# A nanobody against dihydroneopterin aldolase

The target is 7,8-dihydroneopterin aldolase from Myxococcota, an enzyme of folate synthesis. The site spans a helix face, a neighbouring strand and nearby loops.

Target: MIDSVFVRGLEFEGNHGYTAAERRGTRRFRVNLTLELPLKAAAASDKIVDTVDYWKVSEIVVTIGTKSTFKLLEALAGSIGAKIQELYPHAQVAIELEKLAPPCPGVPAACGVRIVLPPVTA

Starting nanobody: QVQLQESGGGLVQTGGSLRLSCKASGRTSSLFDIAWSRQAPGKQREFVASILWANGITYYSGSVKGRFTVSRDNAKETVYLQMNDLKPEDSAVYYCAARVWYYSGGTIYVLAYWGRGTQVTVSS

This is the structural model for those sequences.
Amino acid sequence: MIDSVFVRGLEFEGNHGYTAAERRGTRRFRVNLTLELPLKAAAASDKIVDTVDYWKVSEIVVTIGTKSTFKLLEALAGSIGAKIQELYPHAQVAIELEKLAPPCPGVPAACGVRIVLPPVTA
Amino acid sequence: QVQLQESGGGLVQTGGSLRLSCKASGRTSSLFDIAWSRQAPGKQREFVASILWANGITYYSGSVKGRFTVSRDNAKETVYLQMNDLKPEDSAVYYCAARVWYYSGGTIYVLAYWGRGTQVTVSS
């Protein structure tokens, strides 16, 4: 069964980057999240305790993204995923994290990582 | 490619303490985190606590928060779970899991490896 809750196109400004100069300025980041877990109980009960609260998940992303500083996108995405799994340890969490208009040769529209964290409890 | 060995389990009275250890060996250069889970007879395995390897940030289930503390020793590639104020409800087999970075097809996966478990029994 592959039910999921998702948040798409969640943006924030943050100070993440490999060099100190890059970390001193803010940049735009975009996150797409998918949490895979069974949703049959929530569909039957109409109760938020039986599903993923996407408001709370979004708050986690923005809080970590704006109040932390990471050198690597992998570390930022991994930290977001781990915090989400503190609340939803049975969920697989897929995170696509992009740095928009990054300071790279060619100035691509974005660069990013795609990370999949399996459930913590298996 | 990662092997885990839990130790430190045993029998303890309600209100007592135990300290579990989880030693990781093998290909540990790409460690993402180490997590503790537990399983009581007839129940599903539940999350207990975890620690991110690189920065030491910790996470706890609500049922153990304030009573259990996870910590690490990077030099020994070992994680500890200090369990205080133990209750009969904490009785379970405790497993550690190591999650490691794995790169495949443009996606970064995190792969989980589990230990064999150590029994904790809390008597009334």

All structures and changes in binding here are computed predictions, not measurements. Numbering is sequential along each chain rather than by an antibody scheme. Every swap is in the nanobody and is made on the parent, the best design so far.

## The CDR3 strand and its surroundings

Would Leu52Ile, Tyr59Trp, Ile108Tyr and Tyr109Trp together be expected to raise or lower binding? Leu52 and Tyr59 rest on the target's helix, Ile108 pairs backbones with its Arg114 and Val116, and Tyr109 lies against that valine.

Result: Lower it sharply, most likely. No reliable pose emerges. Three larger side chains may crowd the interface, but no swap can be singled out.

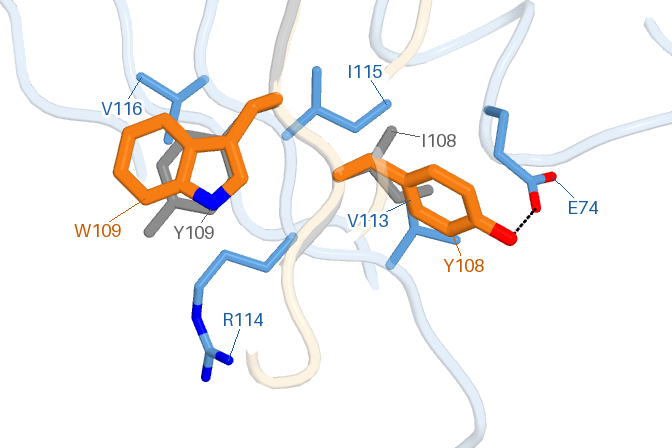
Ile108Tyr and Tyr109Trp by target Glu74 and Val113 to Val116, with old side chains gray, new ones orange and target residues blue. Each close-up shows one of several predicted models, with close polar atoms joined by dashes; the discussion ignores those that don't recur across predictions.

Does the Ala112Pro variant show enhanced predicted affinity? Ala112, in CDR3, only grazes the target's Pro118.

Result: No, greatly diminished. The complex cannot be modelled with confidence, and so faint a contact does not explain why.

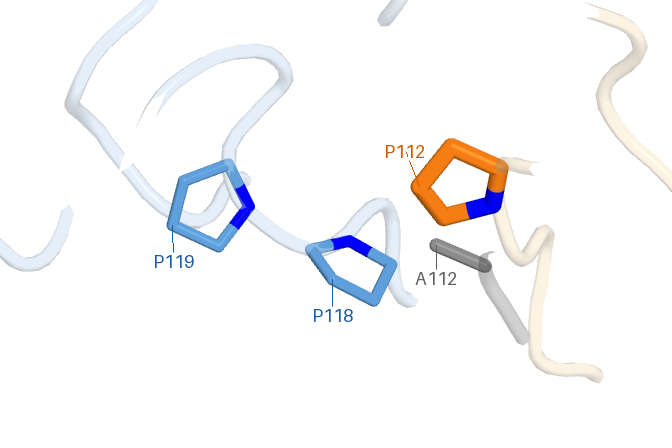
Ala112Pro near target Pro118 and Pro119.

How would Val110Phe change engagement with the target? Val110 pairs backbones with the target's Val116 and nestles against its Leu117 and Pro118.

Result: Predicted engagement weakens greatly, leaving no dependable pose. A phenyl ring is probably too large where the backbones lie so close.

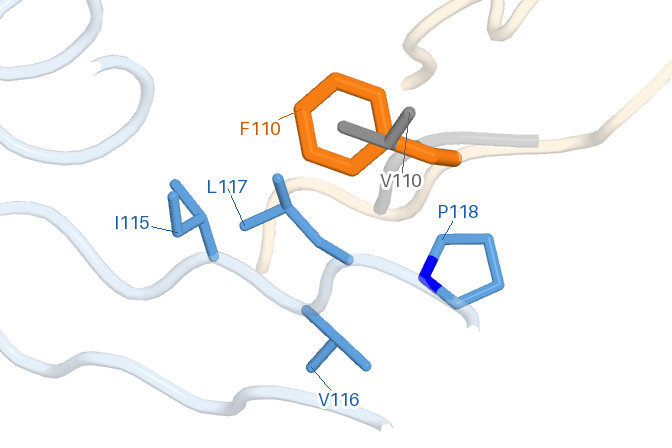
Val110Phe beside target Ile115 to Pro118.

Do Phe32Ile, Gly106Tyr, Ile108His and Tyr109Met damage the interface? Phe32 covers the target's Gly78 and Leu117, Gly106 brushes its Arg114, and Ile108 and Tyr109 line its strand.

Result: Yes, binding likely suffers badly, and the pose is uncertain. Polar histidine may fit poorly against the target's Val113 and Ile115, though it is one change among four.

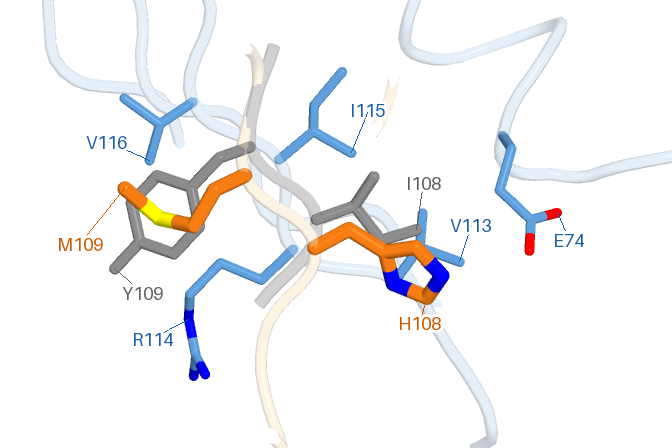
Ile108His and Tyr109Met by target Glu74 and Val113 to Val116.

## Around the target's Arg114 and Pro118

Would Gly106Asp be expected to raise or lower binding? Gly106 has no side chain and hardly reaches the target's Arg114.

Result: Raise it, most likely. Asp106 forms a salt bridge with that arginine, and the paired charges probably account for the gain. This variant becomes the parent.

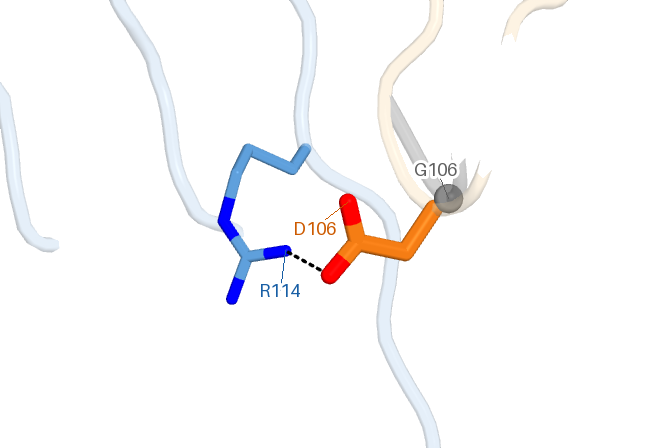
Gly106Asp beside target Arg114.

Does Ala112Pro enhance predicted affinity in this parent? Ala112 still just skims the target's Pro118.

Result: No, it is again greatly diminished, with no trustworthy pose. Having Asp106 does not rescue the swap.

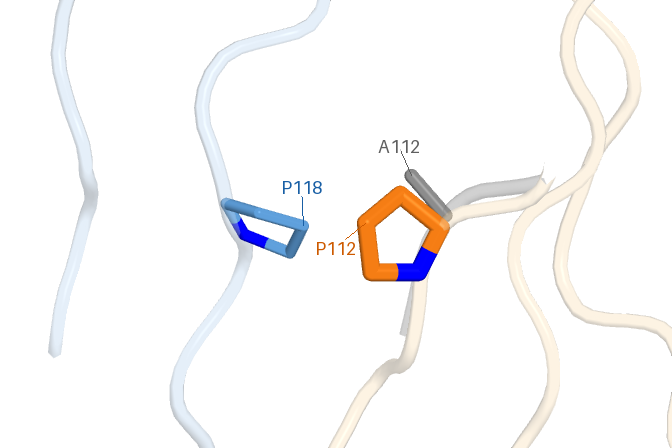
Ala112Pro near target Pro118, laid onto the earlier design's pose.

How would Leu52Pro, Asp106Trp, Thr107Asp and Ile108Val change engagement? Leu52 touches the target's Ser79, Asp106 and Thr107 meet its Arg114, and Ile108 rests on its Glu74 and Ile115.

Result: Predicted engagement is much weaker. Asp107 takes over the salt bridge and Val108 keeps the backbone pairing, but Trp106 finds no lasting partner and packing against the target's Ser79 and Glu74 is lost. A salt bridge apparently cannot offset the other changes.

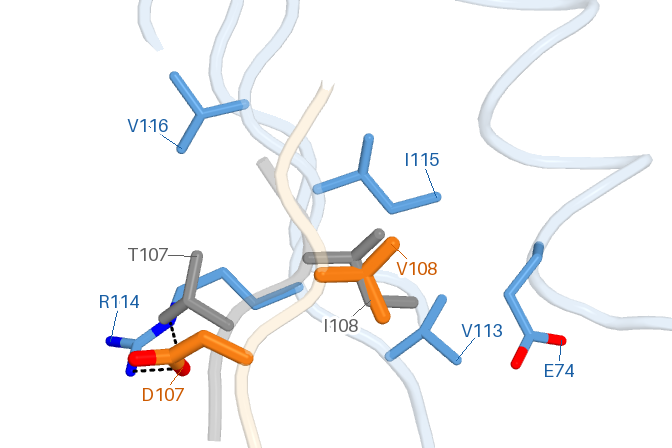
Ile108Val and Thr107Asp by target Glu74 and Val113 to Val116.

Do Tyr59Trp, Arg99Leu, Asp106Tyr and Tyr109Asn harm the interface? Tyr59 lies on the target's helix, Arg99 hydrogen-bonds to its Gln85 and Pro118 backbone, Asp106 pairs with its Arg114, and Tyr109 covers its Val116.

Result: Yes, binding likely suffers severely, and no pose is convincing. Leucine cannot make those hydrogen bonds, nor tyrosine the salt bridge, so several losses may add up.

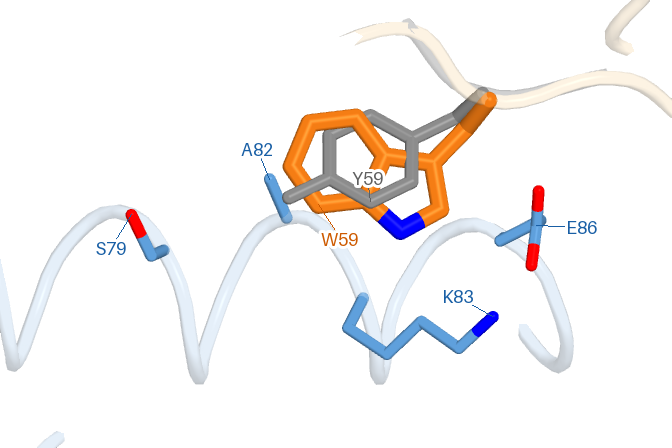
Tyr59Trp by target Ser79, Ala82, Lys83 and Glu86, laid onto the earlier design's pose.

## The helix face and the target's tail

Would Ser30Asn, Tyr59Pro, Trp101Met and Ala112Pro be expected to raise or lower binding? Ser30 has no regular partner. Tyr59 meets the target's Ala82, Lys83 and Glu86, Trp101 its Glu74 and Ile115, and Ala112, faintly, its Pro118.

Result: Raise it, most likely, making this the parent. Pro59 still touches the target's Ala82 and Glu86, Pro112 grazes its Ala122, and Asn30 and Met101 make no consistent contact. The nanobody's Lys65 gains a salt bridge to target Glu86, and its Asn55 a hydrogen bond to target Ser79. Smaller side chains may allow a different fit, but no swap can take the credit. Proline at 112 evidently depends on its context.

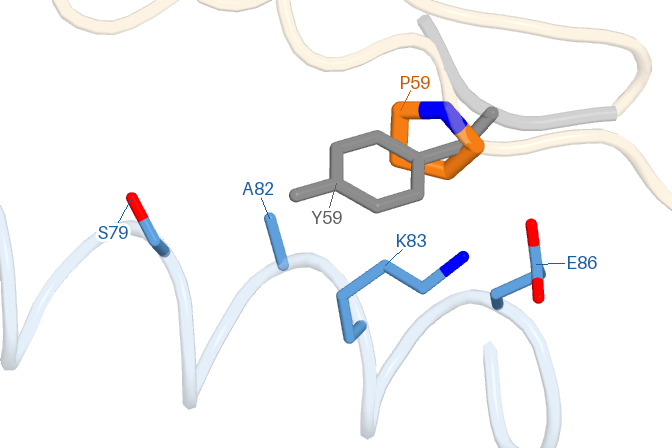
Tyr59Pro by target Ser79, Ala82, Lys83 and Glu86.

Does the Phe32Asn variant show enhanced predicted affinity? Phe32, in CDR1, leans on the target's Gly78 and Leu117.

Result: Yes, enhanced, and it becomes the parent. Asn32 hydrogen-bonds to the target's Gly78 backbone, which a small polar group can plausibly reach because glycine has no side chain. The nanobody's Ala54 and Asn55 now meet target Phe70, and its Ile57 meets target Ile64, although Asn55 loses its hydrogen bond.

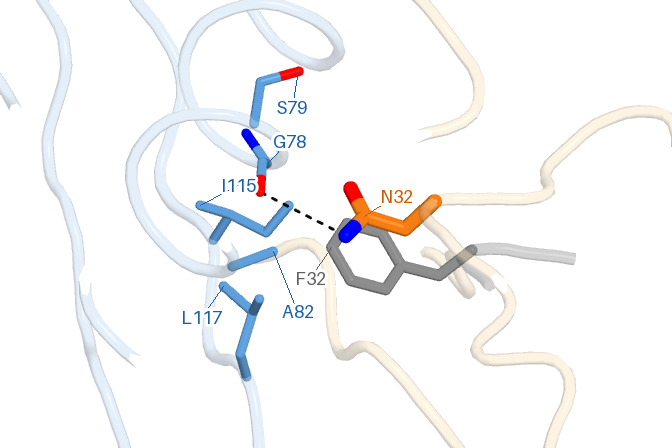
Phe32Asn by target Gly78, Ser79, Ala82, Ile115 and Leu117.

How would Pro112Ile change engagement? Pro112 lightly touches the target's Pro118 and Ala122.

Result: Predicted engagement is about unchanged, so the parent stays. Ile112 settles against target Pro118 and the nanobody's Arg45 reaches target Thr121, while its Arg99 and Trp114 lose packing on the tail. Gains and losses seem to cancel.

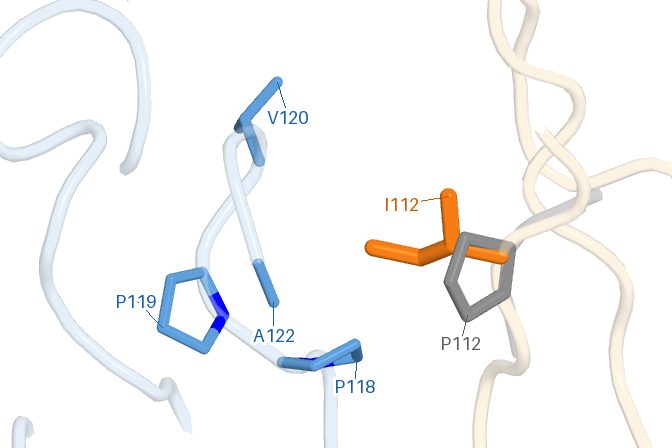
Pro112Ile near target Pro118, Pro119, Val120 and Ala122.

Does Thr58Val damage the interface? Thr58, in CDR2, makes only glancing contact with the target's Glu86.

Result: No, binding likely holds, and the parent is kept. Valine is similar in shape and just as peripheral. The nanobody's Leu52 slips off target Ala82 at little apparent cost.

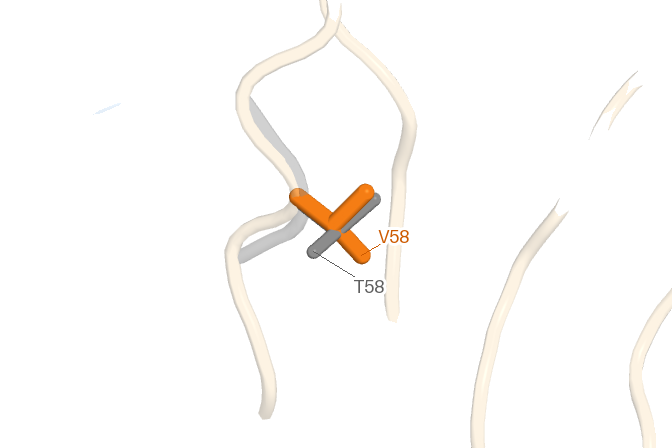
Thr58Val, with no target residue close enough to draw.

## CDR2 and its neighbouring loops

Would Asn32Phe, Leu52Met, Thr58Tyr and Asp106Tyr be expected to raise or lower binding? Asn32 bonds to the target's Gly78, Leu52 sits on its Ser79 and Ala82, Thr58 skims its Glu86, and Asp106 pairs with its Arg114.

Result: Lower it greatly, most likely. The nanobody shifts, Met52 and both tyrosines make only faint contact, and CDR2 loses its packing on target Phe70. Giving up the hydrogen bond at 32 and the salt bridge at 106 probably contributes.

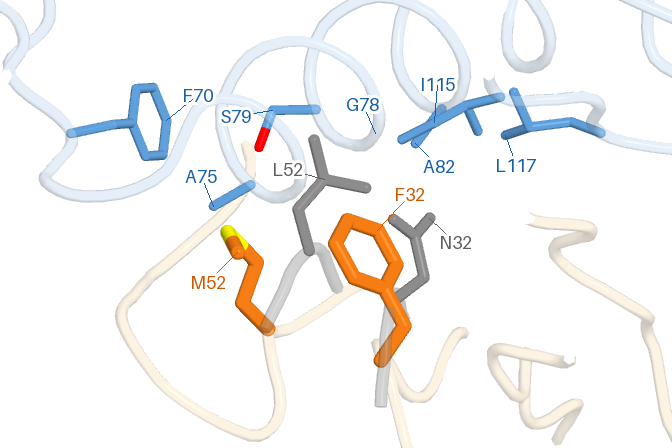
Asn32Phe and Leu52Met by target Phe70, Gly78, Ser79, Ala82 and nearby residues.

Do Asp33Thr, Ala54Gly, Thr58Ile and Thr107Asp enhance predicted affinity? Asp33 and Thr58 brush the target's helix, Ala54 touches its Phe70, and Thr107 its Arg114.

Result: No, it is greatly diminished, without a credible pose. Glycine removes a methyl group from the packing, and adjacent aspartates at 106 and 107 may repel, but neither effect is isolated.

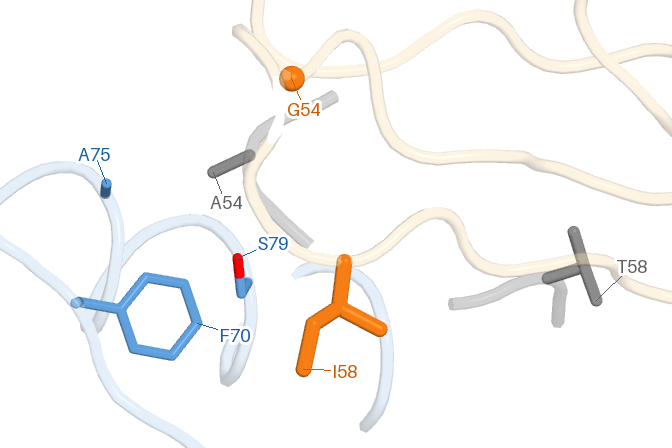
Thr58Ile and Ala54Gly near target Phe70, Ala75 and Ser79, laid onto the earlier design's pose.

How would Leu52Val change engagement? Leu52 spans the target's Ser79 and Ala82.

Result: Predicted engagement stays much the same, and the parent stands. The shorter Val52 keeps only the serine contact, suggesting that the alanine contact matters little.

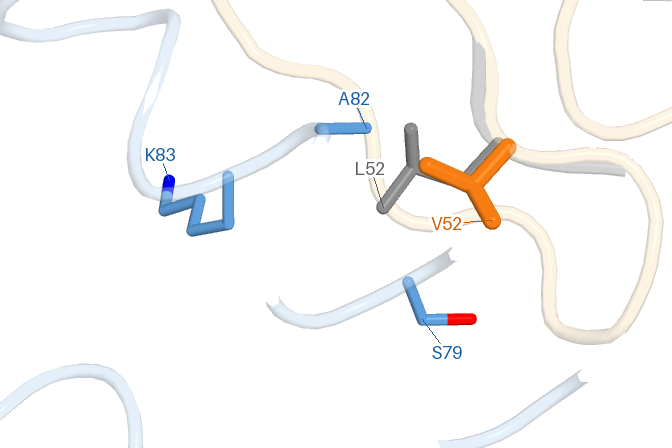
Leu52Val by target Ser79, Ala82 and Lys83.

Does Leu52His harm the interface? It replaces the same leucine over the target's Ser79 and Ala82.

Result: No, binding likely holds, and the parent remains. His52 hydrogen-bonds to the backbone of target Ala75 and Ser79, while the nanobody's Ile57 leaves target Lys83. The new bonds may only repay the cost of taking histidine out of water.

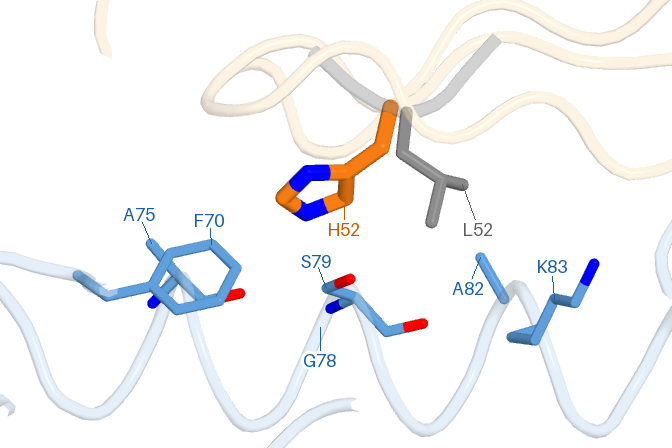
Leu52His by target Phe70, Ala75, Gly78, Ser79, Ala82 and Lys83.

Would Ala35Asp, Ile57Ala, Ile108Pro and Tyr109Lys be expected to raise or lower binding? Ala35 grazes the target's Val120, Ile57 meets its Ile64 and Lys83, and Ile108 and Tyr109 run along its strand.

Result: Lower it steeply, most likely, with no reliable pose. Proline lacks the backbone NH needed for strand pairing, a plausible cause among four changes.

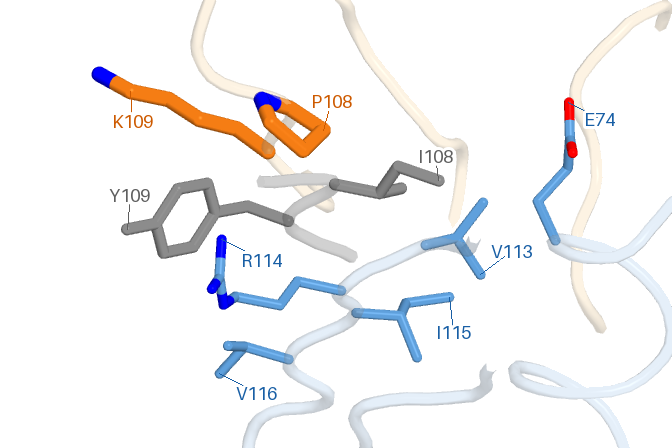
Ile108Pro and Tyr109Lys by target Glu74 and Val113 to Val116, laid onto the earlier design's pose.

## What the target asks of a binder

The best design carries Ser30Asn, Phe32Asn, Tyr59Pro, Trp101Met, Gly106Asp and Ala112Pro. It is predicted to bind far better than the start, with a confidently modelled interface.

Final nanobody: QVQLQESGGGLVQTGGSLRLSCKASGRTSNLNDIAWSRQAPGKQREFVASILWANGITPYSGSVKGRFTVSRDNAKETVYLQMNDLKPEDSAVYYCAARVMYYSGDTIYVLPYWGRGTQVTVSS

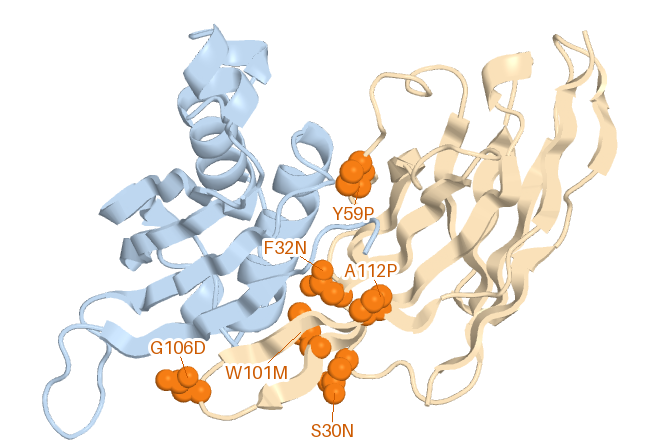
The final complex, target pale blue and nanobody pale orange, with side chains that differ from the start as orange spheres.

The predictions favor a CDR3 that pairs backbones with the target's Arg114 and Val116 through compact hydrophobic residues, Ile108 and Val110. The best single-swap evidence supports aspartate at 106, facing target Arg114, and asparagine at 32, facing the target's Gly78 backbone.

In the final model, the nanobody's Arg99 and Lys65 supply polar partners for target Gln85 and Glu86. Its Met101 rests on target Glu74 and Ile115, CDR2 on target Ile64, Phe70 and the helix, and framework Phe47 and Trp114 on the tail. Position 52 accepts leucine, valine or histidine, and 58 accepts threonine or valine.

The predictions argue against a bulky ring at 110, and against proline at 112 without its accompanying swaps. Replacing Ile108 or Asp106 also fared poorly, though only ever in combination with other changes.